Engineer: A lone tryptophan sits in a loop at this site, among helices bearing leucines and arginines. The target is a glutamine amidotransferase from Actinomycetota, and the binder is an 87-residue minibinder.

Target sequence: MSDSPVVHRHEVEPDGAPPADGPRIAVLVSLNFPDLTEPVAELVRRFTRTALTTLHALGARYELVDTSADRLGDPAATAGYEGVLLLGGGDVDGELYGADGPVPNSYGVDRRADDHCIAAVRAVAAAKRPVLGICRGSQLVNIAFGGTLVPDLEDYRLHRGGPGQPLFLDEKVTVTEGSRLATLTGAGRLTVRSGHHQAVSAVGDGLVAVAHAEDGVIEAVEHQERWVVGVQWHPEDPDGSDHHRMRLFSGFLAACDR

Starting binder: QRFDFAEFKAEFEEQMGEILREFLEESDDDDDADDAEEIMRSFFKLFFDLLDGVENVDPEDLRAQQRFILRAFGRALRRYREERRQQ

In silico complex, binder last:
């Protein structure tokens, strides 16, 4: 008897007709990455629905691209949208950032989805369209520009809950003064929703680290010349700040709606 | 030059009023004014939230977000009108 959860598109898409106009956004998400459990499936439902509802409320015309689907289209077609939003998923395949051997505490790896997302980021950035990556999406942005990840943080007590604790927790991050991200957050220090055991290590070509956790872990990257932003935390967590999510998403959409 | 937040706010308020006024000039229904004001209030909240804590940020980024918010408000009013016409 199959007990594996399935996240369906209708569970995450807001009701109502799409707007007649507004910026067109490709939203790449892995709805059903490998080894999905029901608690994680519920996080995927809540986070994806919040992200899409936020885009919808701001008048964006999104296209949900489920990278866990059996068939994936051409990732280069993503450059035909006015911007791309990458949501989370399982861990990125360690070969893509040069990990030597098995990655500790690895889960949910889908190399096919990773390759699709990386190619899409490269195509969209080459077309000079905005890119916003969230959590795994920020890691894929970093890798698309040639960066690496910490495969498993030695001490993740600041970054996710431990055994018997809620997986997601509040984390303090410091944002680099003068960065684009500082404008998007409106603050040099903020409390964010966090649930990760991996993080950016070497920052990709043309990217700079623009937010750090209290232990020095990189929590955000942005491109020096293009509108490309990756945040390791979860602004789409409905338990977090609506204010911060609305600012980040409106700033992204402002860059798309040129 | 120094960024003038008071002038920035005043410009936004004036432009929001212009958008609402144009919408209401085309409206035949007295309930539209109340609904349009509720929509406007949500976009004012987004704008004022944008201004909190932005002491040393690039003014061009702030202006780009202001322009987007204004356009998003206009889109929300047009969407409201379309939904009313289909009832």
């Amino acid at each position: 008897m199959s007990d594996s959860p399935v996240v369906h598109r209708h569970e995450v898409e807001p009701d109502g007709a799409p707007p007649a106009d507004g910026p067109r956004i490709a939203v790449l998400v892995s709805l059903n990455f490998p080894d999905l459990t029901e608690p994680v499936a519920e996080l995927v439902r809540r986070f994806t629905r919040t992200a899409l509802t936020t885009l919808h409320a701001l008048g964006a015309r999104y296209e949900l691209v489920d990278t866990s689907a059996d068939r994936l289209g051409d990732p280069a077609a993503t450059a035909g949208y006015e911007g791309v939003l990458l949501l989370g998923g399982g861990d990125v395949d360690g070969e893509l950032y040069g990990a030597d051997g098995p990655v500790p505490n690895s889960y949910g790896v889908d190399r096919r989805a990773d390759d699709h997302c990386i190619a899409a980021v490269r195509a969209v950035a080459a077309a000079k369209r905005p890119v916003l990556g969230i959590c795994r999406g920020s890691q894929l942005v970093n890798i698309a520009f040639g960066g690496t990840l910490v495969p498993d943080l030695e001490d993740y007590r600041l970054h996710r809950g431990g055994p018997g604790q809620p997986l997601f927790l509040d984390e303090k991050v410091t944002v680099t003064e003068g960065s684009r991200l500082a404008t998007l957050t409106g603050a040099g220090r903020l409390t964010v929703r966090s649930g990760h055991h991996q993080a950016v290590s070497a920052v990709g070509d043309g990217l700079v680290a623009v937010a750090h956790a209290e232990d020095g872990v990189i929590e955000a990257v942005e491109h020096q010349e293009r509108w490309v932003v990756g945040v390791q935390w979860h602004p789409e967590d409905p338990d977090g700040s609506d204010h911060h999510r609305m600012r980040l998403f409106s700033g992204f959409l402002a860059a798309c709606d040129r | 030059q120094r960024f003038d937040f008071a002038e920035f706010k005043a410009e936004f308020e004036e432009q929001m009023g212009e958008i609402l006024r144009e919408f209401l000039e085309e409206s035949d229904d007295d309930d539209d004014a109340d609904d349009a004001e509720e929509i406007m209030r949500s976009f004012f909240k987004l704008f004022f939230d944008l201004l909190d804590g932005v002491e040393n940020v690039d003014p061009e980024d702030l202006r780009a977000q202001q322009r987007f918010i204004l356009r998003a408000f206009g889109r929300a009013l047009r969407r409201y009108r379309e939904e009313r016409r289909q009832q």

Analyst: Every structure and binding effect here is a computational prediction, with no laboratory measurement behind it. Each variant carries substitutions in the binder and is compared with the working design, the best so far.

Engineer: Does R71Y+R78K favour binding or disfavour it?

Analyst: It strongly disfavours predicted binding, leaving no reliable pose. In helix 3, the binder's Arg71 forms a salt bridge with target Asp257, and its Arg78 with target Asp21. Lysine keeps the charge but tyrosine does not, so the Asp257 pairing is the likelier casualty.

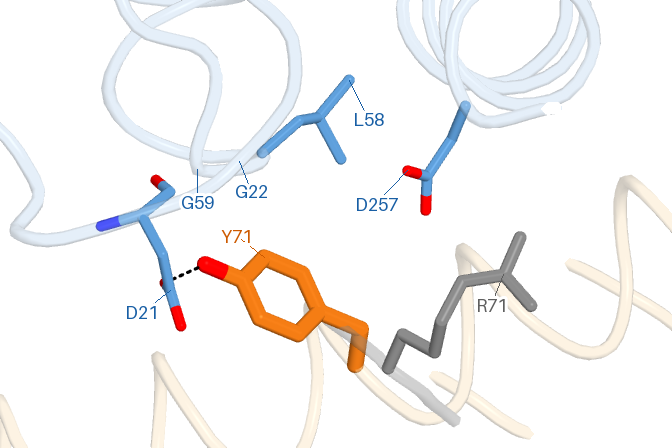
R71Y near target Asp21 and Asp257, with the old side chain gray, the new one orange and target residues blue. Dashes in these pictures mark polar contacts in a single prediction; the description keeps to bonds found in a majority of the models.

Engineer: Imagine F43I+V57M+F68G. How would affinity compare?

Analyst: Predicted affinity is far lower, with no dependable placement. The binder's Phe68 lies against target Leu58, Ser250, Leu253, Ala254 and Asp257. Glycine removes that ring and tends to destabilise helices, a plausible cause, though the other substitutions may contribute.

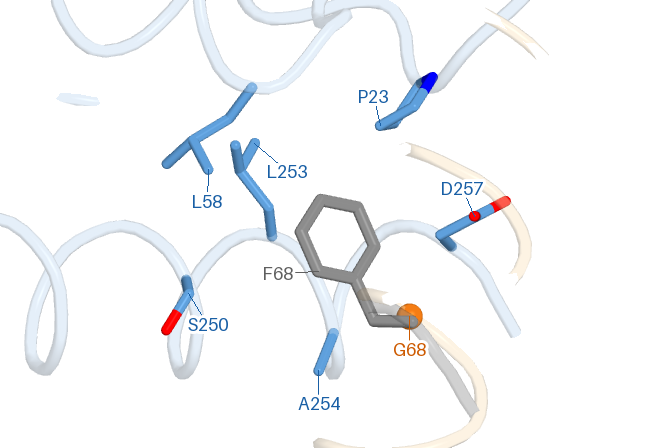
An overlay of F68G beside target Leu58, Leu253 and Ala254.

Engineer: Following L46F+A72S+R78L, how does the binder compare?

Analyst: It is predicted to bind far worse. Its Phe46 keeps leucine's contact with target Met246 and adds Leu58, whose backbone also hydrogen-bonds to binder Ser72. Position 78, however, loses its salt bridge to target Asp21, which may outweigh those gains.

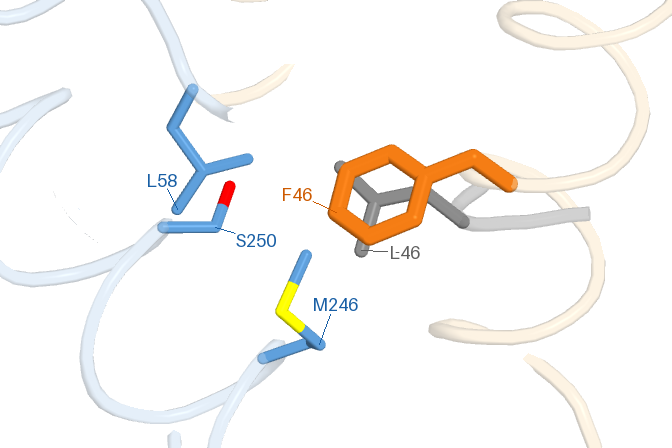
L46F beside target Leu58, Met246 and Ser250.

Engineer: If we make L46S+I69L, do we lose affinity?

Analyst: No, we gain predicted affinity, and this becomes the working design. In helix 2, the binder's Ser46 gives up target Met246 and only grazes His243 and Arg247. Its Leu69 reaches target Ser250, which isoleucine does not, and its Phe43 settles against target Leu58. The smaller serine may let the helix reseat, but neither substitution is tested alone.

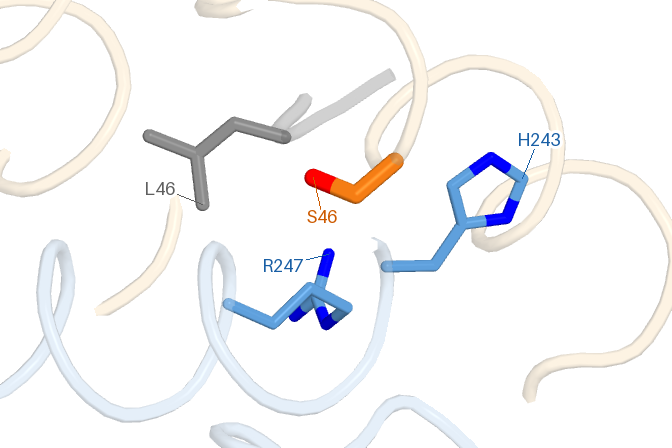
An overlay of L46S beside target His243 and Arg247.

Engineer: True or false: V54Y+L62K would outperform the working design.

Analyst: False, it is expected to underperform badly, with no credible pose. The binder's Val54 rests on target Gly186 and its Leu62 on Thr183. Tyrosine may be too bulky, or lysine's charge may be costly to bury.

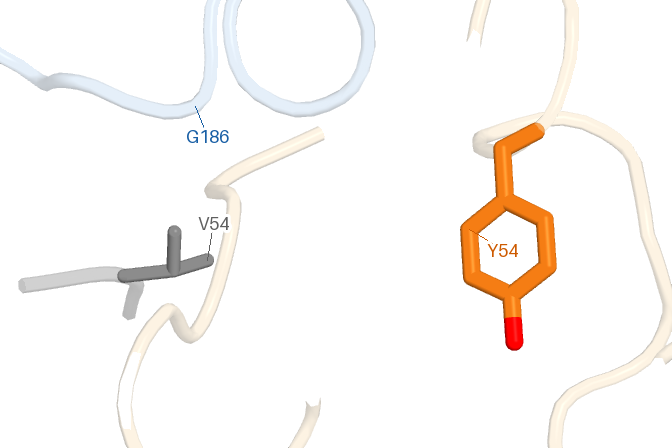
An overlay of V54Y beside target Gly186.

Engineer: Does L62K+R79L help binding or hurt it?

Analyst: It hurts greatly in the prediction, which again finds no settled pose. The binder's Arg79 only brushes the target around His56, so suspicion falls on the recurring lysine replacing Leu62 against target Thr183.

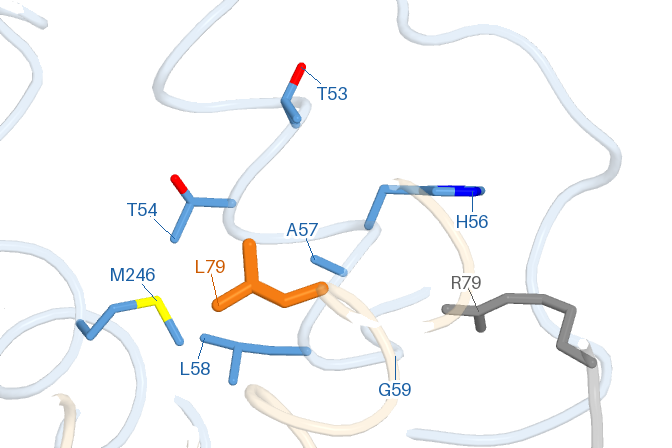
An overlay of R79L beside target His56, Ala57 and Gly59.

Engineer: Picture a version differing only by N56F+D61R+A72I. Where does affinity land?

Analyst: Far lower, as modelled, and the pose is uncertain. Phenylalanine cannot replace binder Asn56's hydrogen bond to target Glu177. D61R also turns a salt bridge with target Arg180 into a likely repulsion.

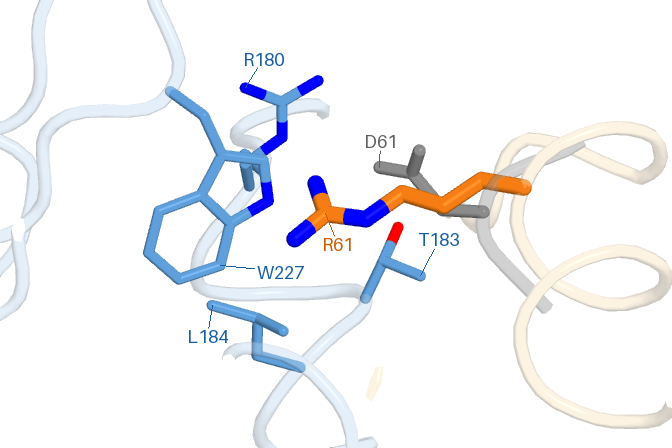
An overlay of D61R beside target Arg180 and Trp227.

Engineer: How does the binder fare following F47V+Q65N+R79N?

Analyst: It is predicted to bind worse. Its Gln65 hydrogen-bonds to target Ser250 and the Arg247 backbone, and lies against Gly251. The shorter asparagine keeps only Ser250, so lost reach may matter. Positions 47 and 79 have little contact to lose.

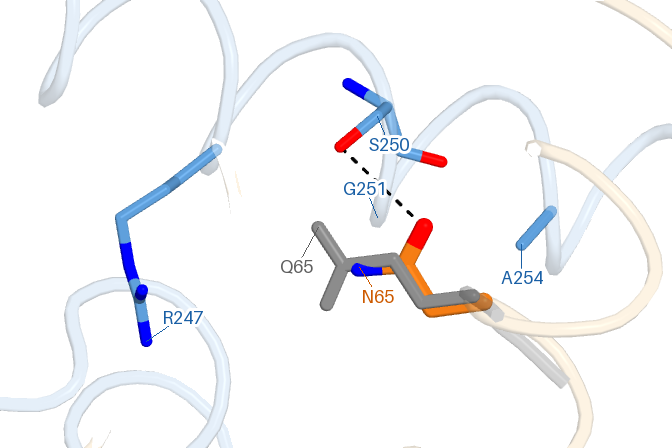
Q65N beside target Arg247, Ser250 and Gly251.

Engineer: Does G53T+V54A+Q65I cost us affinity?

Analyst: No, computed affinity rises, and all three substitutions carry forward. The binder's Ile65 sheds glutamine's hydrogen bonds but stays against target Gly251, suggesting that covering this spot matters more. Its Thr53 and Ala54 only skim target Gly186, while its Ser46 gains a backbone hydrogen bond with target Arg247. The credit cannot be divided.

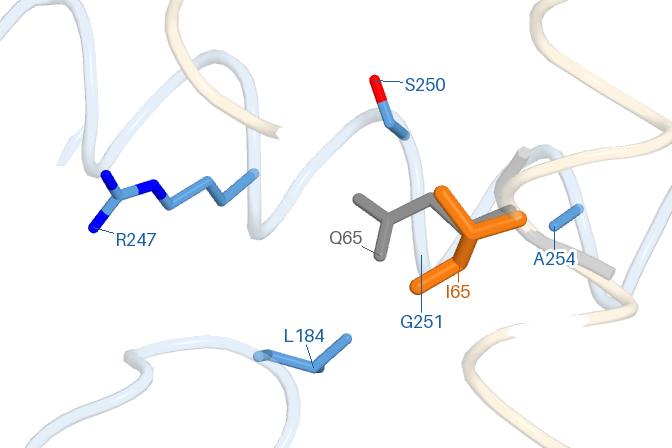
Q65I beside target Arg247, Ser250 and Gly251.

Engineer: True or false: S46K+A54H+A64Y would beat the working design.

Analyst: False, it falls far behind in the prediction, without a trustworthy pose. The binder's Ser46 hydrogen-bonds with target His243 and Arg247, where lysine brings length and possibly repulsion. Larger rings replacing its alanines may also crowd target Gly186 and Ala254.

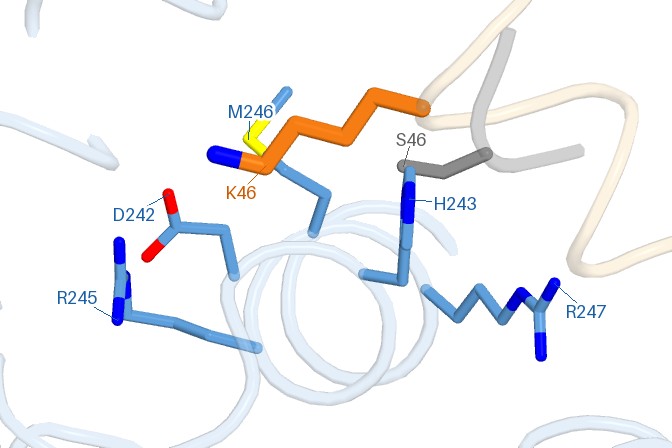
An overlay of S46K beside target His243 and Arg247.

Engineer: Is F44I+L50I favourable or unfavourable?

Analyst: Very unfavourable for predicted binding. Binder position 44 makes no lasting contact either way. Its Leu50 spans target Gly186 and Arg247, whereas isoleucine holds only Arg247, and its Ser46 loses target His243. Branching nearer the backbone may shift the helix, or Phe44 may support the fold.

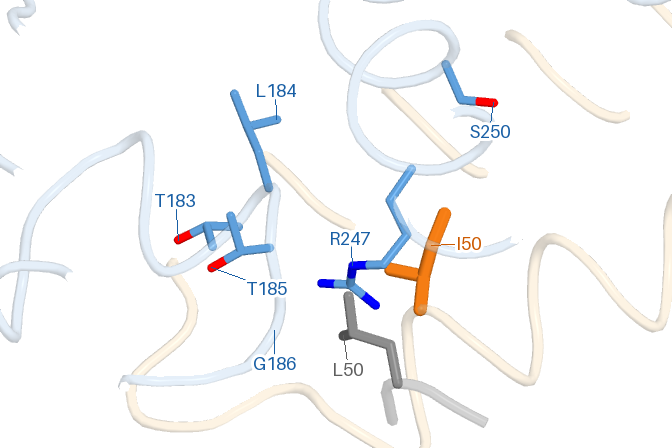
L50I beside target Gly186 and Arg247.

Engineer: Suppose the only difference is F68H+L69I. How does affinity compare?

Analyst: It is expected to be much lower, with no convincing pose. The binder's Phe68 covers a largely nonpolar patch of target Pro23, Leu58, Leu253 and Ala254, which probably suits polar histidine poorly. Its Leu69 has only marginal contact by now.

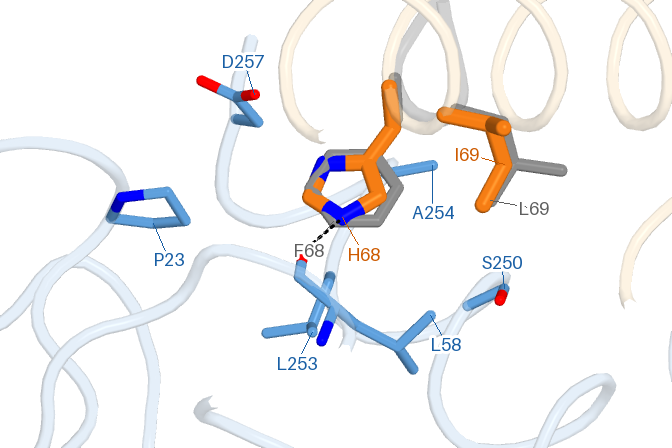
F68H+L69I beside target Pro23, Leu58, Leu253 and Ala254.

Engineer: After V57Y+A64L+R75M, how well does it bind?

Analyst: Far worse, by prediction, and it cannot be placed reliably. The binder's Arg75 bridges target Asp21 and Asp257, which uncharged methionine cannot do. Tyrosine and leucine may also crowd target Thr183 and Ala254.

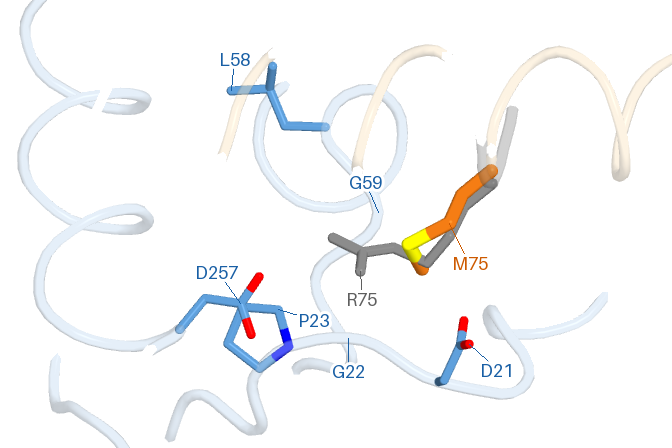
An overlay of R75M beside target Asp21 and Asp257.

Engineer: If we make K45D+V57A+D61E, does affinity fall?

Analyst: No, predicted affinity improves, making this the working design. The binder's Glu61 keeps aspartate's salt bridge to target Arg180, now also lying against Arg180, Thr183 and Leu184 and hydrogen-bonding to Trp227. Its Ala57 retains target Thr183, while its Asp45 loosens contact with target His243. Glutamate's extra reach is a plausible, though not isolated, cause.

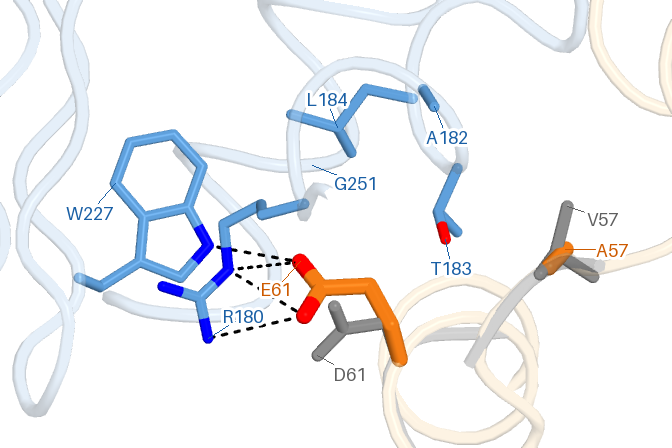
D61E and V57A beside target Arg180, Thr183, Leu184 and Trp227.

Engineer: True or false: E37A+S46L+D49S would outperform the working design.

Analyst: False, modelled binding is far weaker. The binder's Leu46 returns to target Met246, and its Ser49 trades target His243 for hydrogen bonds with Arg247. Meanwhile its Phe43 leaves target Leu58, its Leu50 leaves Gly186 and its Asn56 loses Glu177, suggesting a poorer seating.

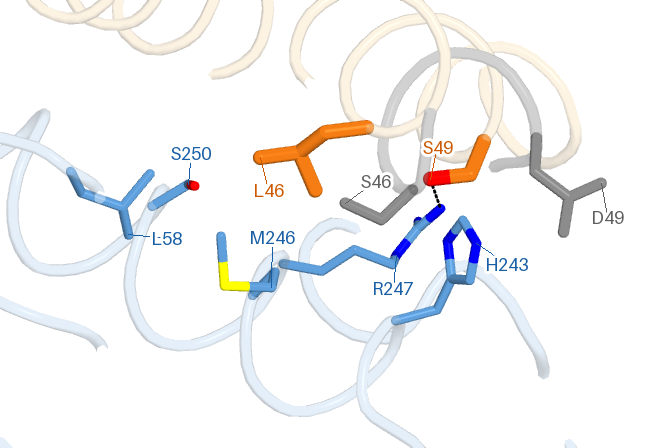
S46L+D49S beside target His243, Met246 and Arg247.

Engineer: Does F3I+E13L+S46L favour binding or disfavour it?

Analyst: It disfavours predicted binding. Binder positions 3 and 13 stay off the interface. Its Leu46 again takes target Met246 in place of serine's His243 and Arg247 contacts, and its Phe43 and Leu50 lose the same partners. That repetition suggests a small residue fits better, though effects on the fold remain possible.

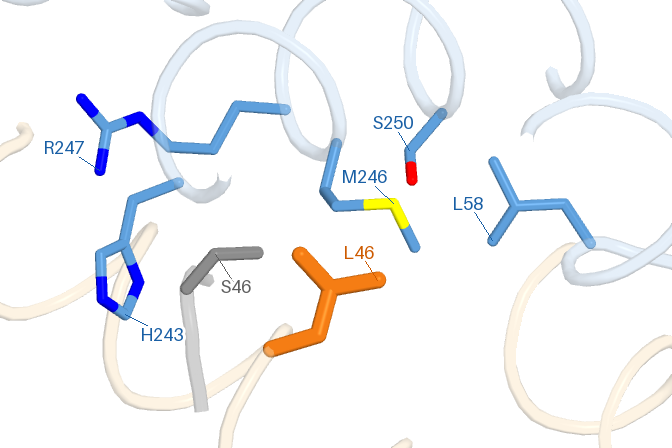
S46L beside target His243, Met246 and Arg247.

Engineer: Which design comes out best, and what does this target want?

Analyst: The best combines L46S+I69L, G53T+V54A+Q65I and K45D+V57A+D61E. It has a confidently modelled interface and is predicted to bind far better than the start.

Final binder: QRFDFAEFKAEFEEQMGEILREFLEESDDDDDADDAEEIMRSFFDSFFDLLDTAENADPEELRAIQRFLLRAFGRALRRYREERRQQ

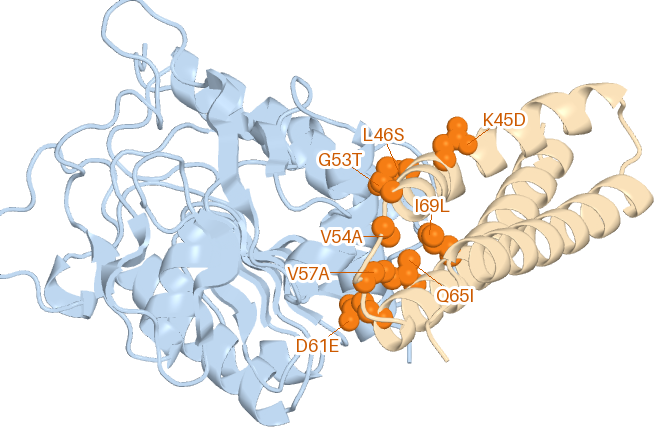
The final complex, with the target pale blue, the binder pale orange and side chains differing from the start as orange spheres.

Analyst: The predictions favour a nonpolar centre with complementary charges around it, though every variant combines substitutions, so individual preferences are inferences. In the binder's helix 3, they favour Phe68 on the target's Leu58 and Leu253 patch, Ile65 over Gly251 and Leu62 on Thr183. They also favour binder Arg71 and Arg75 facing target Asp257 and Asp21, and binder Glu61 reaching target Arg180 and Trp227.

In helix 2 and the following loop, they favour a small Ser46 beside target His243 and Arg247, Phe43 against target Leu58, Leu50 spanning target Gly186 and Arg247, and Asn56 bonding to target Glu177. They argue against bulk at binder positions 46, 54, 57 and 64, positive charge at 61 or 62, neutralising the arginines that pair with target aspartates, and shrinking Phe68 or making it polar.